User: The target is the thiamine-binding protein domain-containing protein from Nitrospina sp.

Target sequence: MYFKSLKRRNLLQYKVFIAVEFKGLGEEGLKEIAERLEEHGLEKIPTVSSAWEYACEAEDDTDAKDKAIQEVVNVVRTYPCEMGIVVQAGTSQILRRKKKFDP

Starting nanobody, numbered sequentially along the chain: QVQLVESGGGLVQAGDSLRLSCAASGRTFSILGIAWFRQAPGKEREFVAAIRWFSGKTYYADSVRGRFTISKDNAKNTVNLRMNSLKSEDTAIYYCAASLTVISRSSLQSKDFYYWGQGTQVTVSS

This is the structural model for those sequences.
Amino acid sequence: MYFKSLKRRNLLQYKVFIAVEFKGLGEEGLKEIAERLEEHGLEKIPTVSSAWEYACEAEDDTDAKDKAIQEVVNVVRTYPCEMGIVVQAGTSQILRRKKKFDP
Amino acid sequence: QVQLVESGGGLVQAGDSLRLSCAASGRTFSILGIAWFRQAPGKEREFVAAIRWFSGKTYYADSVRGRFTISKDNAKNTVNLRMNSLKSEDTAIYYCAASLTVISRSSLQSKDFYYWGQGTQVTVSS
Repeated sequence: MYFKSLKRRNLLQYKVFIAVEFKGLGEEGLKEIAERLEEHGLEKIPTVSSAWEYACEAEDDTDAKDKAIQEVVNVVRTYPCEMGIVVQAGTSQILRRKKKFDP
Repeated sequence: QVQLVESGGGLVQAGDSLRLSCAASGRTFSILGIAWFRQAPGKEREFVAAIRWFSGKTYYADSVRGRFTISKDNAKNTVNLRMNSLKSEDTAIYYCAASLTVISRSSLQSKDFYYWGQGTQVTVSS
């Protein structure tokens, strides 16, 4: 009698924070990229500029970051530009607040 | 659009070490992973090792785990395969290949890789 032990990885729901900047694109190119990022499942974080959220199932935070980067690269690679990108992933909600200070 | 060129192959004795390099050029930021495959005479091409382009997460075939190390030099856009404790069974043509999707355990077949180098021969004599 032979038993085969299968090891499975649990997938968790991750929220990936993404900040991106581009050089070498005009206003029309930036608008087009933003629309395509939304089509690829990124959600713009409206409280600050250049910030996005991407939700995915992943094995760990490194896997979630790679998946988010893949979606951004899939959009951006067809444009002649330089891209700077920062990502961080976690399983909790990304905190966002907009507040006016009127001294 | 992406060109891959392997180097570092040759004839060595069993137990020796060898270092293969894969140089990527062209539109390299489209690459999301690099893998090494090998094909011995009369056998099908088989997966050896892979590395995710951005995170550097690595994968190894069971036959090479602990003996081979894949690494990436970000400054030179090269991926290296250091092969230690070589055996005659390691004799093959070694190919590097590039993926346009994130590498996972389920995506390590030759069909999952879009760009291929022409290969470099490794021969291990006993």

Expert: All structures and outcomes here come from computational prediction, and none has been confirmed by experiment.

User: What happens with L to G at position 100, in the binder's CDR3?

Expert: It is expected to hurt, so the starting design remains the baseline. L100 only grazes the target's N74 and R77, yet with glycine the binder has no reliable predicted pose. Such light contact hardly explains that, though glycine may make the loop too flexible.

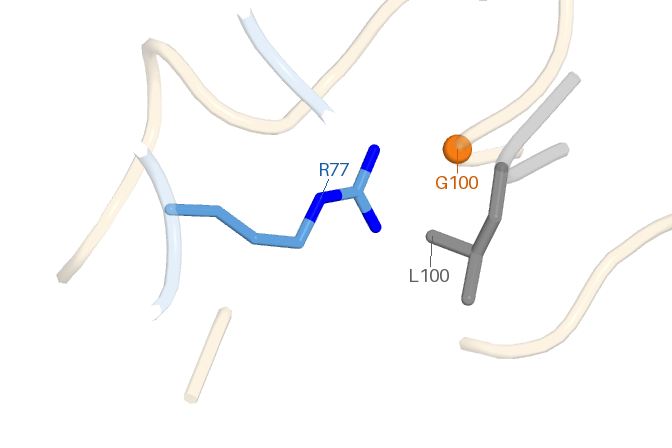
L to G at position 100 beside target R77, with the old side chain in gray, the new residue in orange and the target's residues in blue. The close-ups each come from a single predicted structure, whose polar contacts are dashed; a bond that most other predictions lack is treated as absent in the text.

User: And F to K at position 54, in CDR2?

Expert: This mutation is also expected to hurt and is dropped. The binder's F54 rests against I69 and V73 on a target helix, while the lysine version cannot be placed with confidence. A charged side chain is probably a poor partner for that hydrophobic patch.

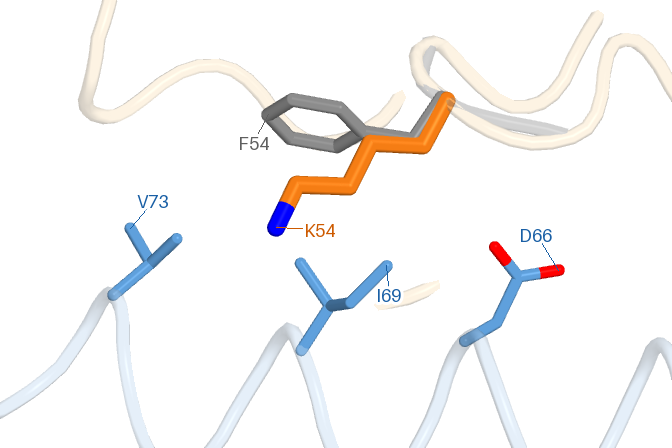
F to K at position 54, overlaid on the earlier pose, with target D66, I69 and V73.

User: How about R to E at position 27, in CDR1?

Expert: The prediction is that it hurts, and the baseline stands. The binder's R27 hydrogen-bonds to the backbone of target R77, and with glutamate the pose becomes uncertain. Arginine can donate a hydrogen bond to a backbone carbonyl and glutamate cannot, which may be the reason.

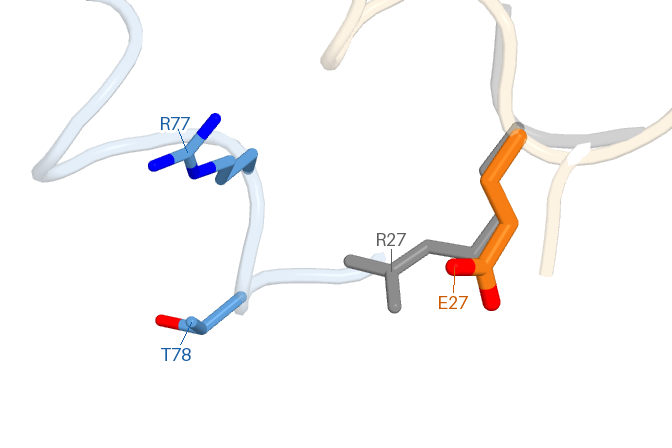
R to E at position 27, overlaid on the earlier pose, with target R77 and T78.

User: Suppose we combine R to K at position 27, F to Y at 29, F to E at 54 and S to R at 55.

Expert: Together they are expected to hurt, so none is kept. In the baseline, binder R27 and F29 engage target R77, F54 covers the hydrophobic patch, and S55 hydrogen-bonds to target D66. No dependable pose emerges for the new design. A charge at 54 is again a suspect, but the mutations cannot be judged separately.

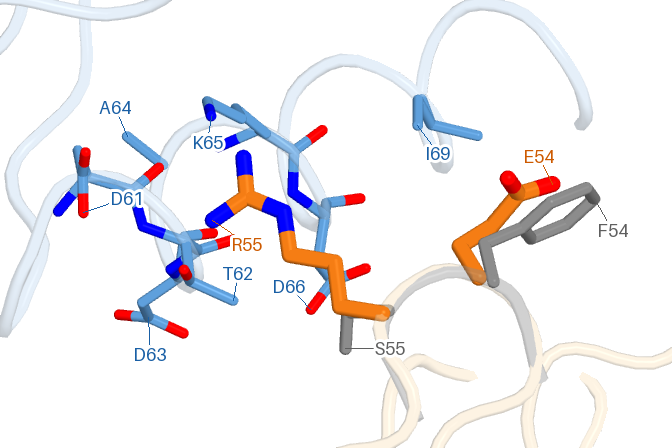
S to R at position 55 and F to E at 54, overlaid on the earlier pose, with target residues including D63, D66 and I69.

User: What about F to Y at position 29, L to D at 32, F to Y at 54 and L to I at 100?

Expert: This set is expected to hurt and is discarded. The pose turns uncertain, leaving no new contacts to read. Binder L32 lies against target Q70, and aspartate would put a charge in place of that nonpolar contact. It is the sharpest chemical change, although any of the others could contribute.

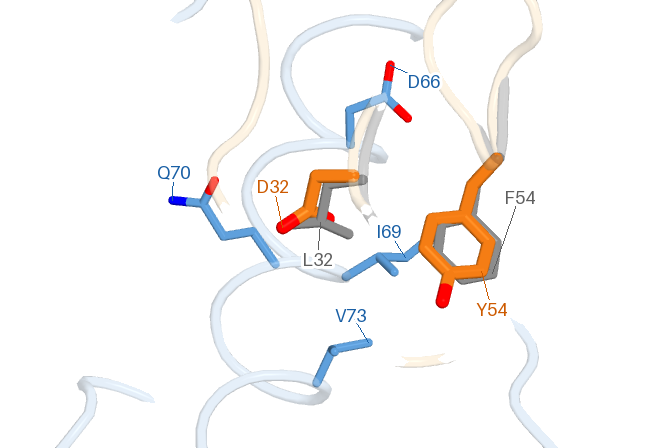
F to Y at position 54 and L to D at 32, overlaid on the earlier pose, with target D66, I69, Q70 and V73.

User: What does S to Y at position 30 do?

Expert: It is expected to hurt, so serine stays. The binder's S30 hydrogen-bonds to target R77 through its backbone, and the tyrosine design has no trustworthy pose. Tyrosine has the same backbone groups, so that contact does not explain the result.

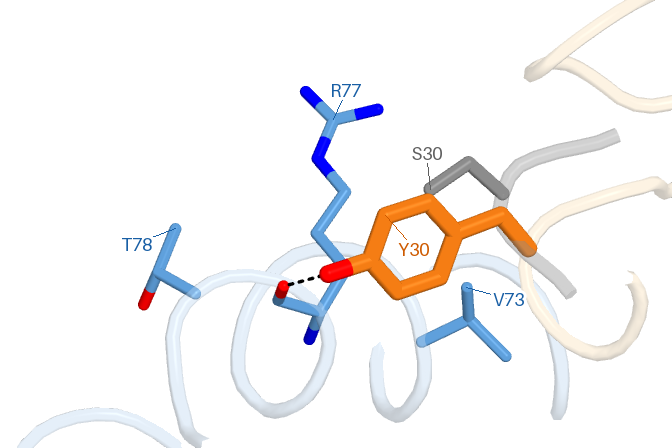
S to Y at position 30, with target V73, R77 and T78.

User: And L to M at position 32, in CDR1?

Expert: This one is expected to help, and it becomes the baseline. M32 sits against target Q70 as leucine did. Elsewhere, binder S30 loses its backbone hydrogen bond to R77 and binder R52 stops packing against D66, so the contacts offer no clear reason for the gain. Perhaps the flexible, unbranched methionine fits the helix surface more easily.

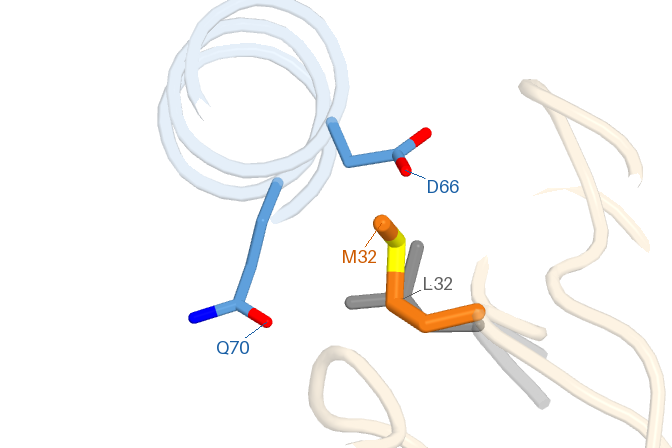
L to M at position 32, with target D66 and Q70.

User: How does the design fare with F to D at position 29, F to V at 54, S to M at 55 and T to Y at 101?

Expert: The combination is expected to hurt, and the baseline is unchanged. Binder F29, F54 and T101 lean on target R77, I69 and Q70 respectively, while S55 hydrogen-bonds to D66. The mutated binder has no convincing placement. Losing the aromatic rings and the serine hydroxyl could all matter, but no single cause is isolated.

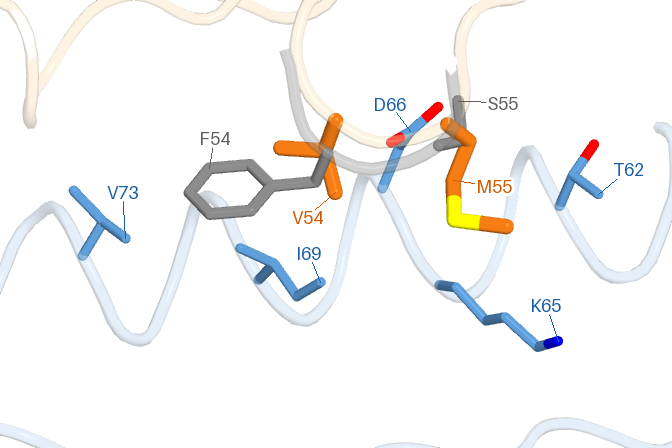
S to M at position 55 and F to V at 54, with target T62, K65, D66, I69 and V73.

User: What about S to F at position 30, G to A at 33, S to D at 106 and S to L at 107?

Expert: They are expected to make little difference and are not carried forward. Binder S30 now rests against target R77, and F30 keeps that contact while reaching V73, as does neighboring F29. Binder D106 gains a salt bridge to target R8, while positions 33 and 107 make no lasting contact before or after. Extra contacts do not necessarily improve the prediction.

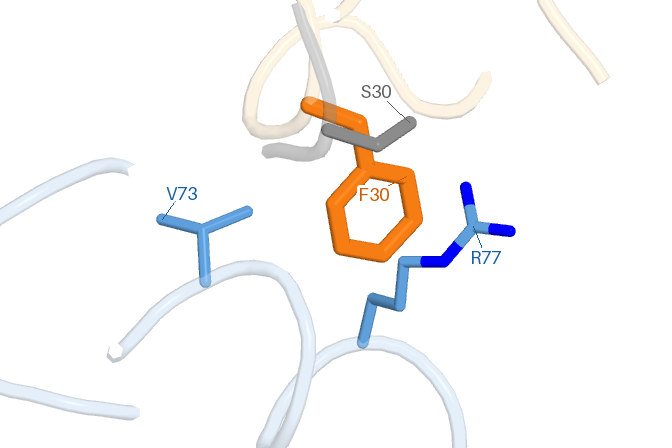
S to F at position 30, with target V73 and R77.

User: Take F to Y at position 29, S to A at 30, R to L at 52 and F to M at 54.

Expert: These are expected to hurt badly, and all are dropped. The pose is no longer well defined. Binder R52 forms salt bridges with target D63 and D66, which leucine cannot do, making it a plausible cause. However, the side chains facing target R77 and I69 change too, so the blame cannot be assigned.

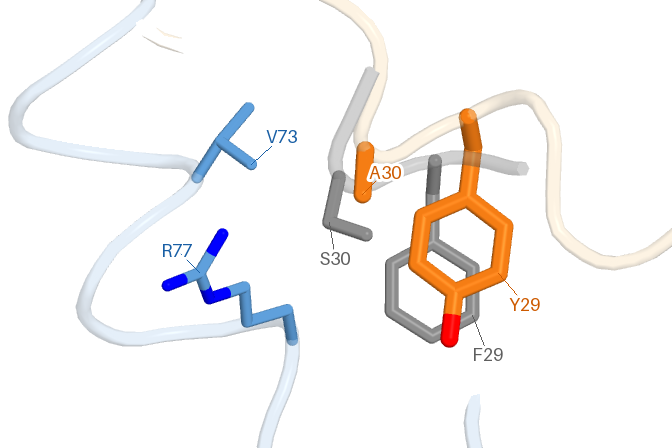
F to Y at position 29 and S to A at 30, with target V73 and R77.

User: And S to I at position 30, alone?

Expert: No real change is expected, so the baseline keeps serine. I30 touches target R77 just as S30 does. Along with the phenylalanine design, this suggests that the position can accept some bulk on this baseline but gains little from it.

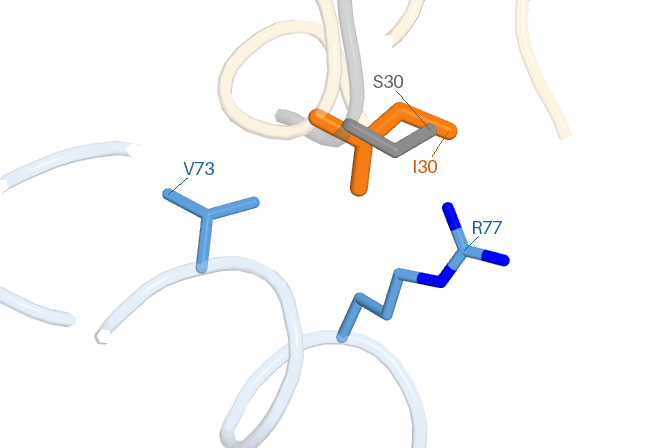
S to I at position 30, with target V73 and R77.

User: What happens with V to L at position 102, in CDR3?

Expert: Leucine is expected to help and joins M32 in the baseline. Binder V102 lies against target D66 and Q70, with a backbone hydrogen bond to Q70. L102 keeps that bond and now packs against D66 and K67, while binder L100 gains a backbone hydrogen bond to R77. The longer side chain probably reaches the nonpolar stem of K67 and seats the loop better.

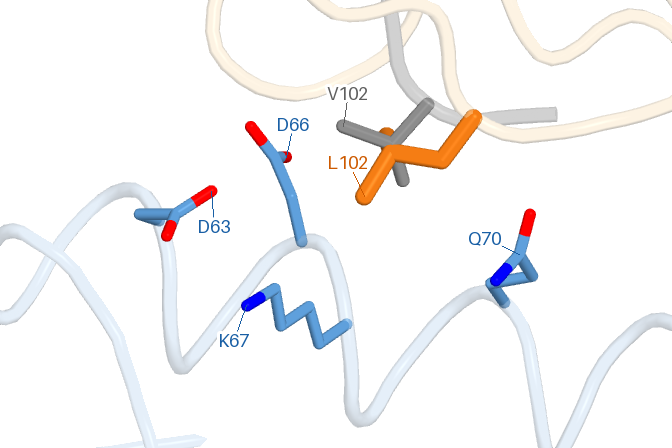
V to L at position 102, with target D63, D66, K67 and Q70.

User: How about G to A at position 33, F to Y at 54, K to R at 57 and L to Y at 100?

Expert: This group is expected to help a great deal, and the whole set enters the baseline. Binder K57 forms a salt bridge with target E59; R57 keeps it, adds one with D60 and hydrogen-bonds to T62, plausibly because arginine's broad tip can serve several partners. Y100 trades leucine's backbone hydrogen bond to R77 for one to Q70, and packs against R77. Y54 stays on I69, and A33 makes no steady contact.

In CDR1, binder R27 gains hydrogen bonds to the backbone of target Y79 and C81, and F29 reaches V76. This design alone cannot divide the credit among the mutations.

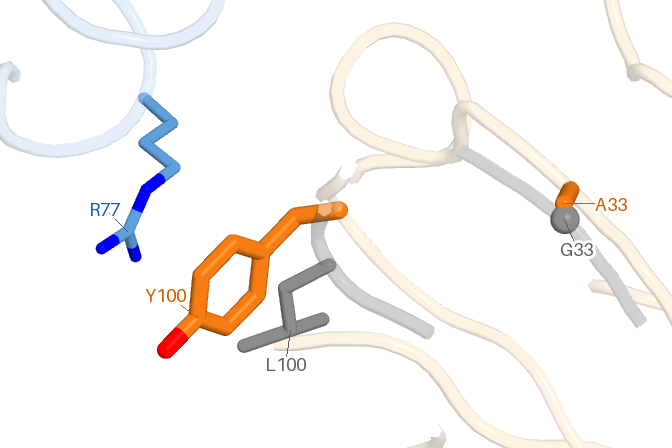
L to Y at position 100 and G to A at 33, with target R77.

User: What if we make L to V at position 102 on this baseline?

Expert: That reversal is expected to hurt considerably, so leucine stays. V102 still touches target D66 and Q70 but no longer reaches K67. Binder Y100 also loses its hydrogen bond to Q70, R27 its bond to C81, and F29 its contact with M83. A slightly shorter side chain here appears to unsettle both CDR3 and CDR1.

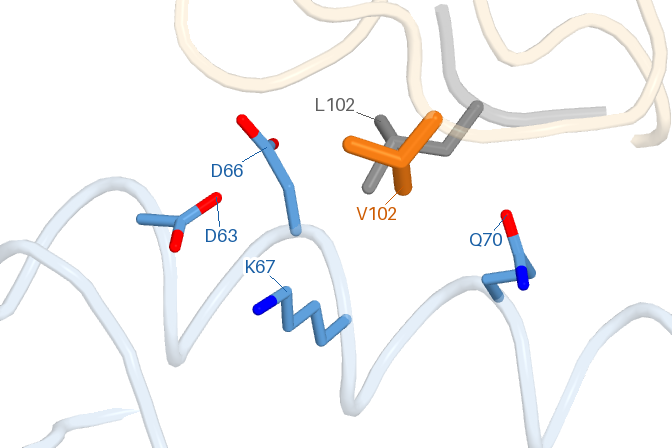
L to V at position 102, with target D63, D66, K67 and Q70.

User: And R to K at position 57, Y to L at 100, T to D at 101 and L to V at 102 together?

Expert: They are expected to hurt substantially and are set aside. Binder D101 gains a hydrogen bond to target Q70, which threonine only brushes. But K57 retains only E59, L100 scarcely meets Q70 and R77, and V102 misses K67. Binder R27 also lets go of Y79 and C81, and F29 of V76. Valine at 102 is costly by itself, so the effect of the others is unclear.

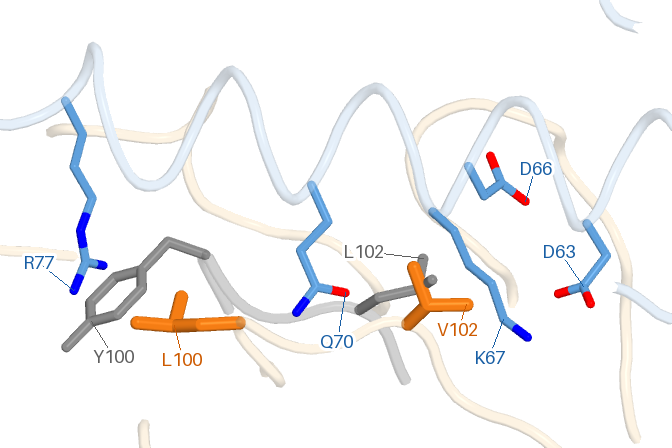
L to V at position 102 and Y to L at 100, with target D63, D66, K67, Q70 and R77.

User: What does T to V at position 28 do?

Expert: It is expected to be about neutral and is not kept. Although this CDR1 position lies between binder R27 and F29, neither threonine nor valine makes a steady contact with the target, which probably explains the indifference.

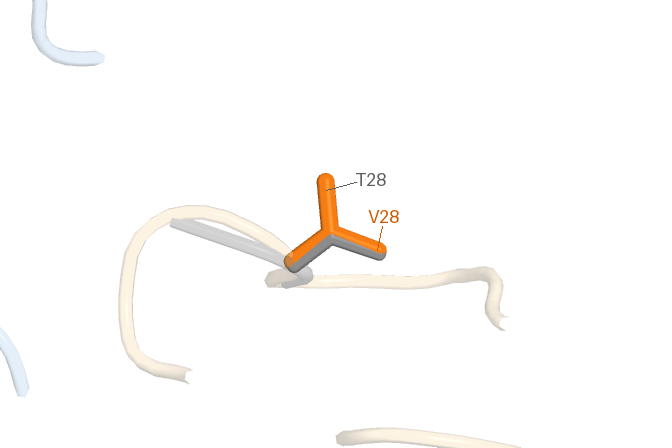
T to V at position 28, with no target residue near enough to draw.

User: And Y to L at position 100, by itself?

Expert: It is expected to hurt, so the baseline keeps tyrosine. Y100 packs against target R77 and hydrogen-bonds through its backbone to Q70, whereas L100 only skims both. Binder R27 also loses C81, and F29 loses V76 and M83. This isolates a contribution from tyrosine, whose flat ring probably suits the arginine and helps hold CDR1 in place.

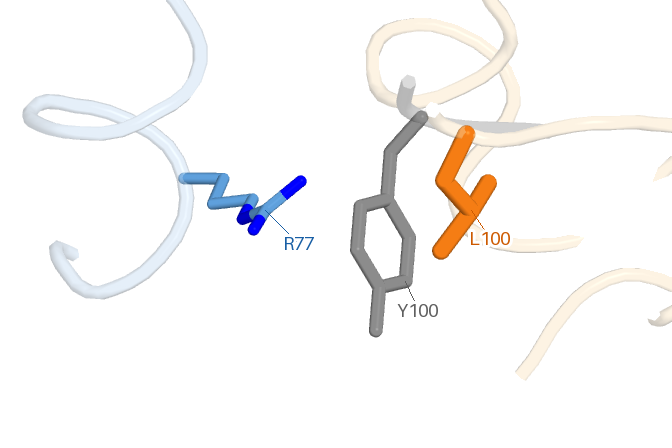
Y to L at position 100, with target R77.

User: Which design is best overall, and what does this target want from a binder?

Expert: The best carries L to M at position 32, G to A at 33, F to Y at 54, K to R at 57, L to Y at 100 and V to L at 102. It is expected to be far better than the start, and its predicted interface is confident.

Final sequence: QVQLVESGGGLVQAGDSLRLSCAASGRTFSIMAIAWFRQAPGKEREFVAAIRWYSGRTYYADSVRGRFTISKDNAKNTVNLRMNSLKSEDTAIYYCAASYTLISRSSLQSKDFYYWGQGTQVTVSS

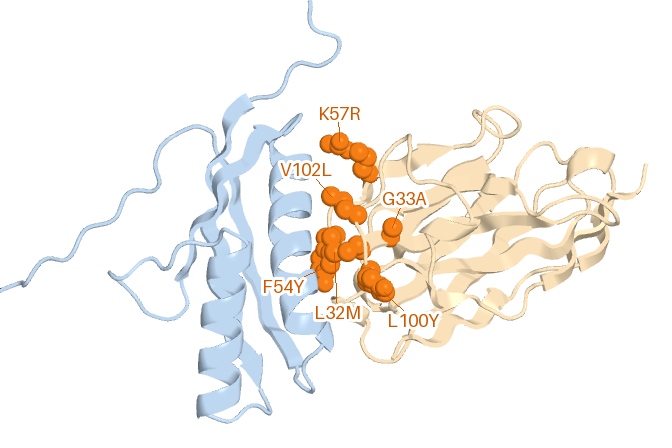
The whole final complex, with the target in pale blue, the binder in pale orange and the side chains that differ from the start as orange spheres.

The predictions favor a binder that covers the target's helix from T62 to R77 and holds the loops at either end. At the acidic end they favor positive side chains, with binder R52 facing D63 and D66 and R57 facing E59 and D60, alongside the hydrogen bonds from S55 to D66. Along the helix they favor nonpolar and aromatic packing: M32 against I69, Q70 and V73, a ring at 54 against I69, and L102 against D66, K67 and Q70. At the far end, Y100 and F29 meet target R77, F29 also covers V76 and M83, and R27 donates hydrogen bonds to the backbone of Y79 and C81.

M32, Y100 and L102 each have support from a single mutation, whereas A33, Y54 and R57 are supported only as part of a group. The predictions argue against glutamate at 27, a charge at 54, glycine or a return to leucine at 100, and valine at 102. The mutations tried at 28 and 30 offer no gain, and tyrosine at 30 is expected to hurt the starting design.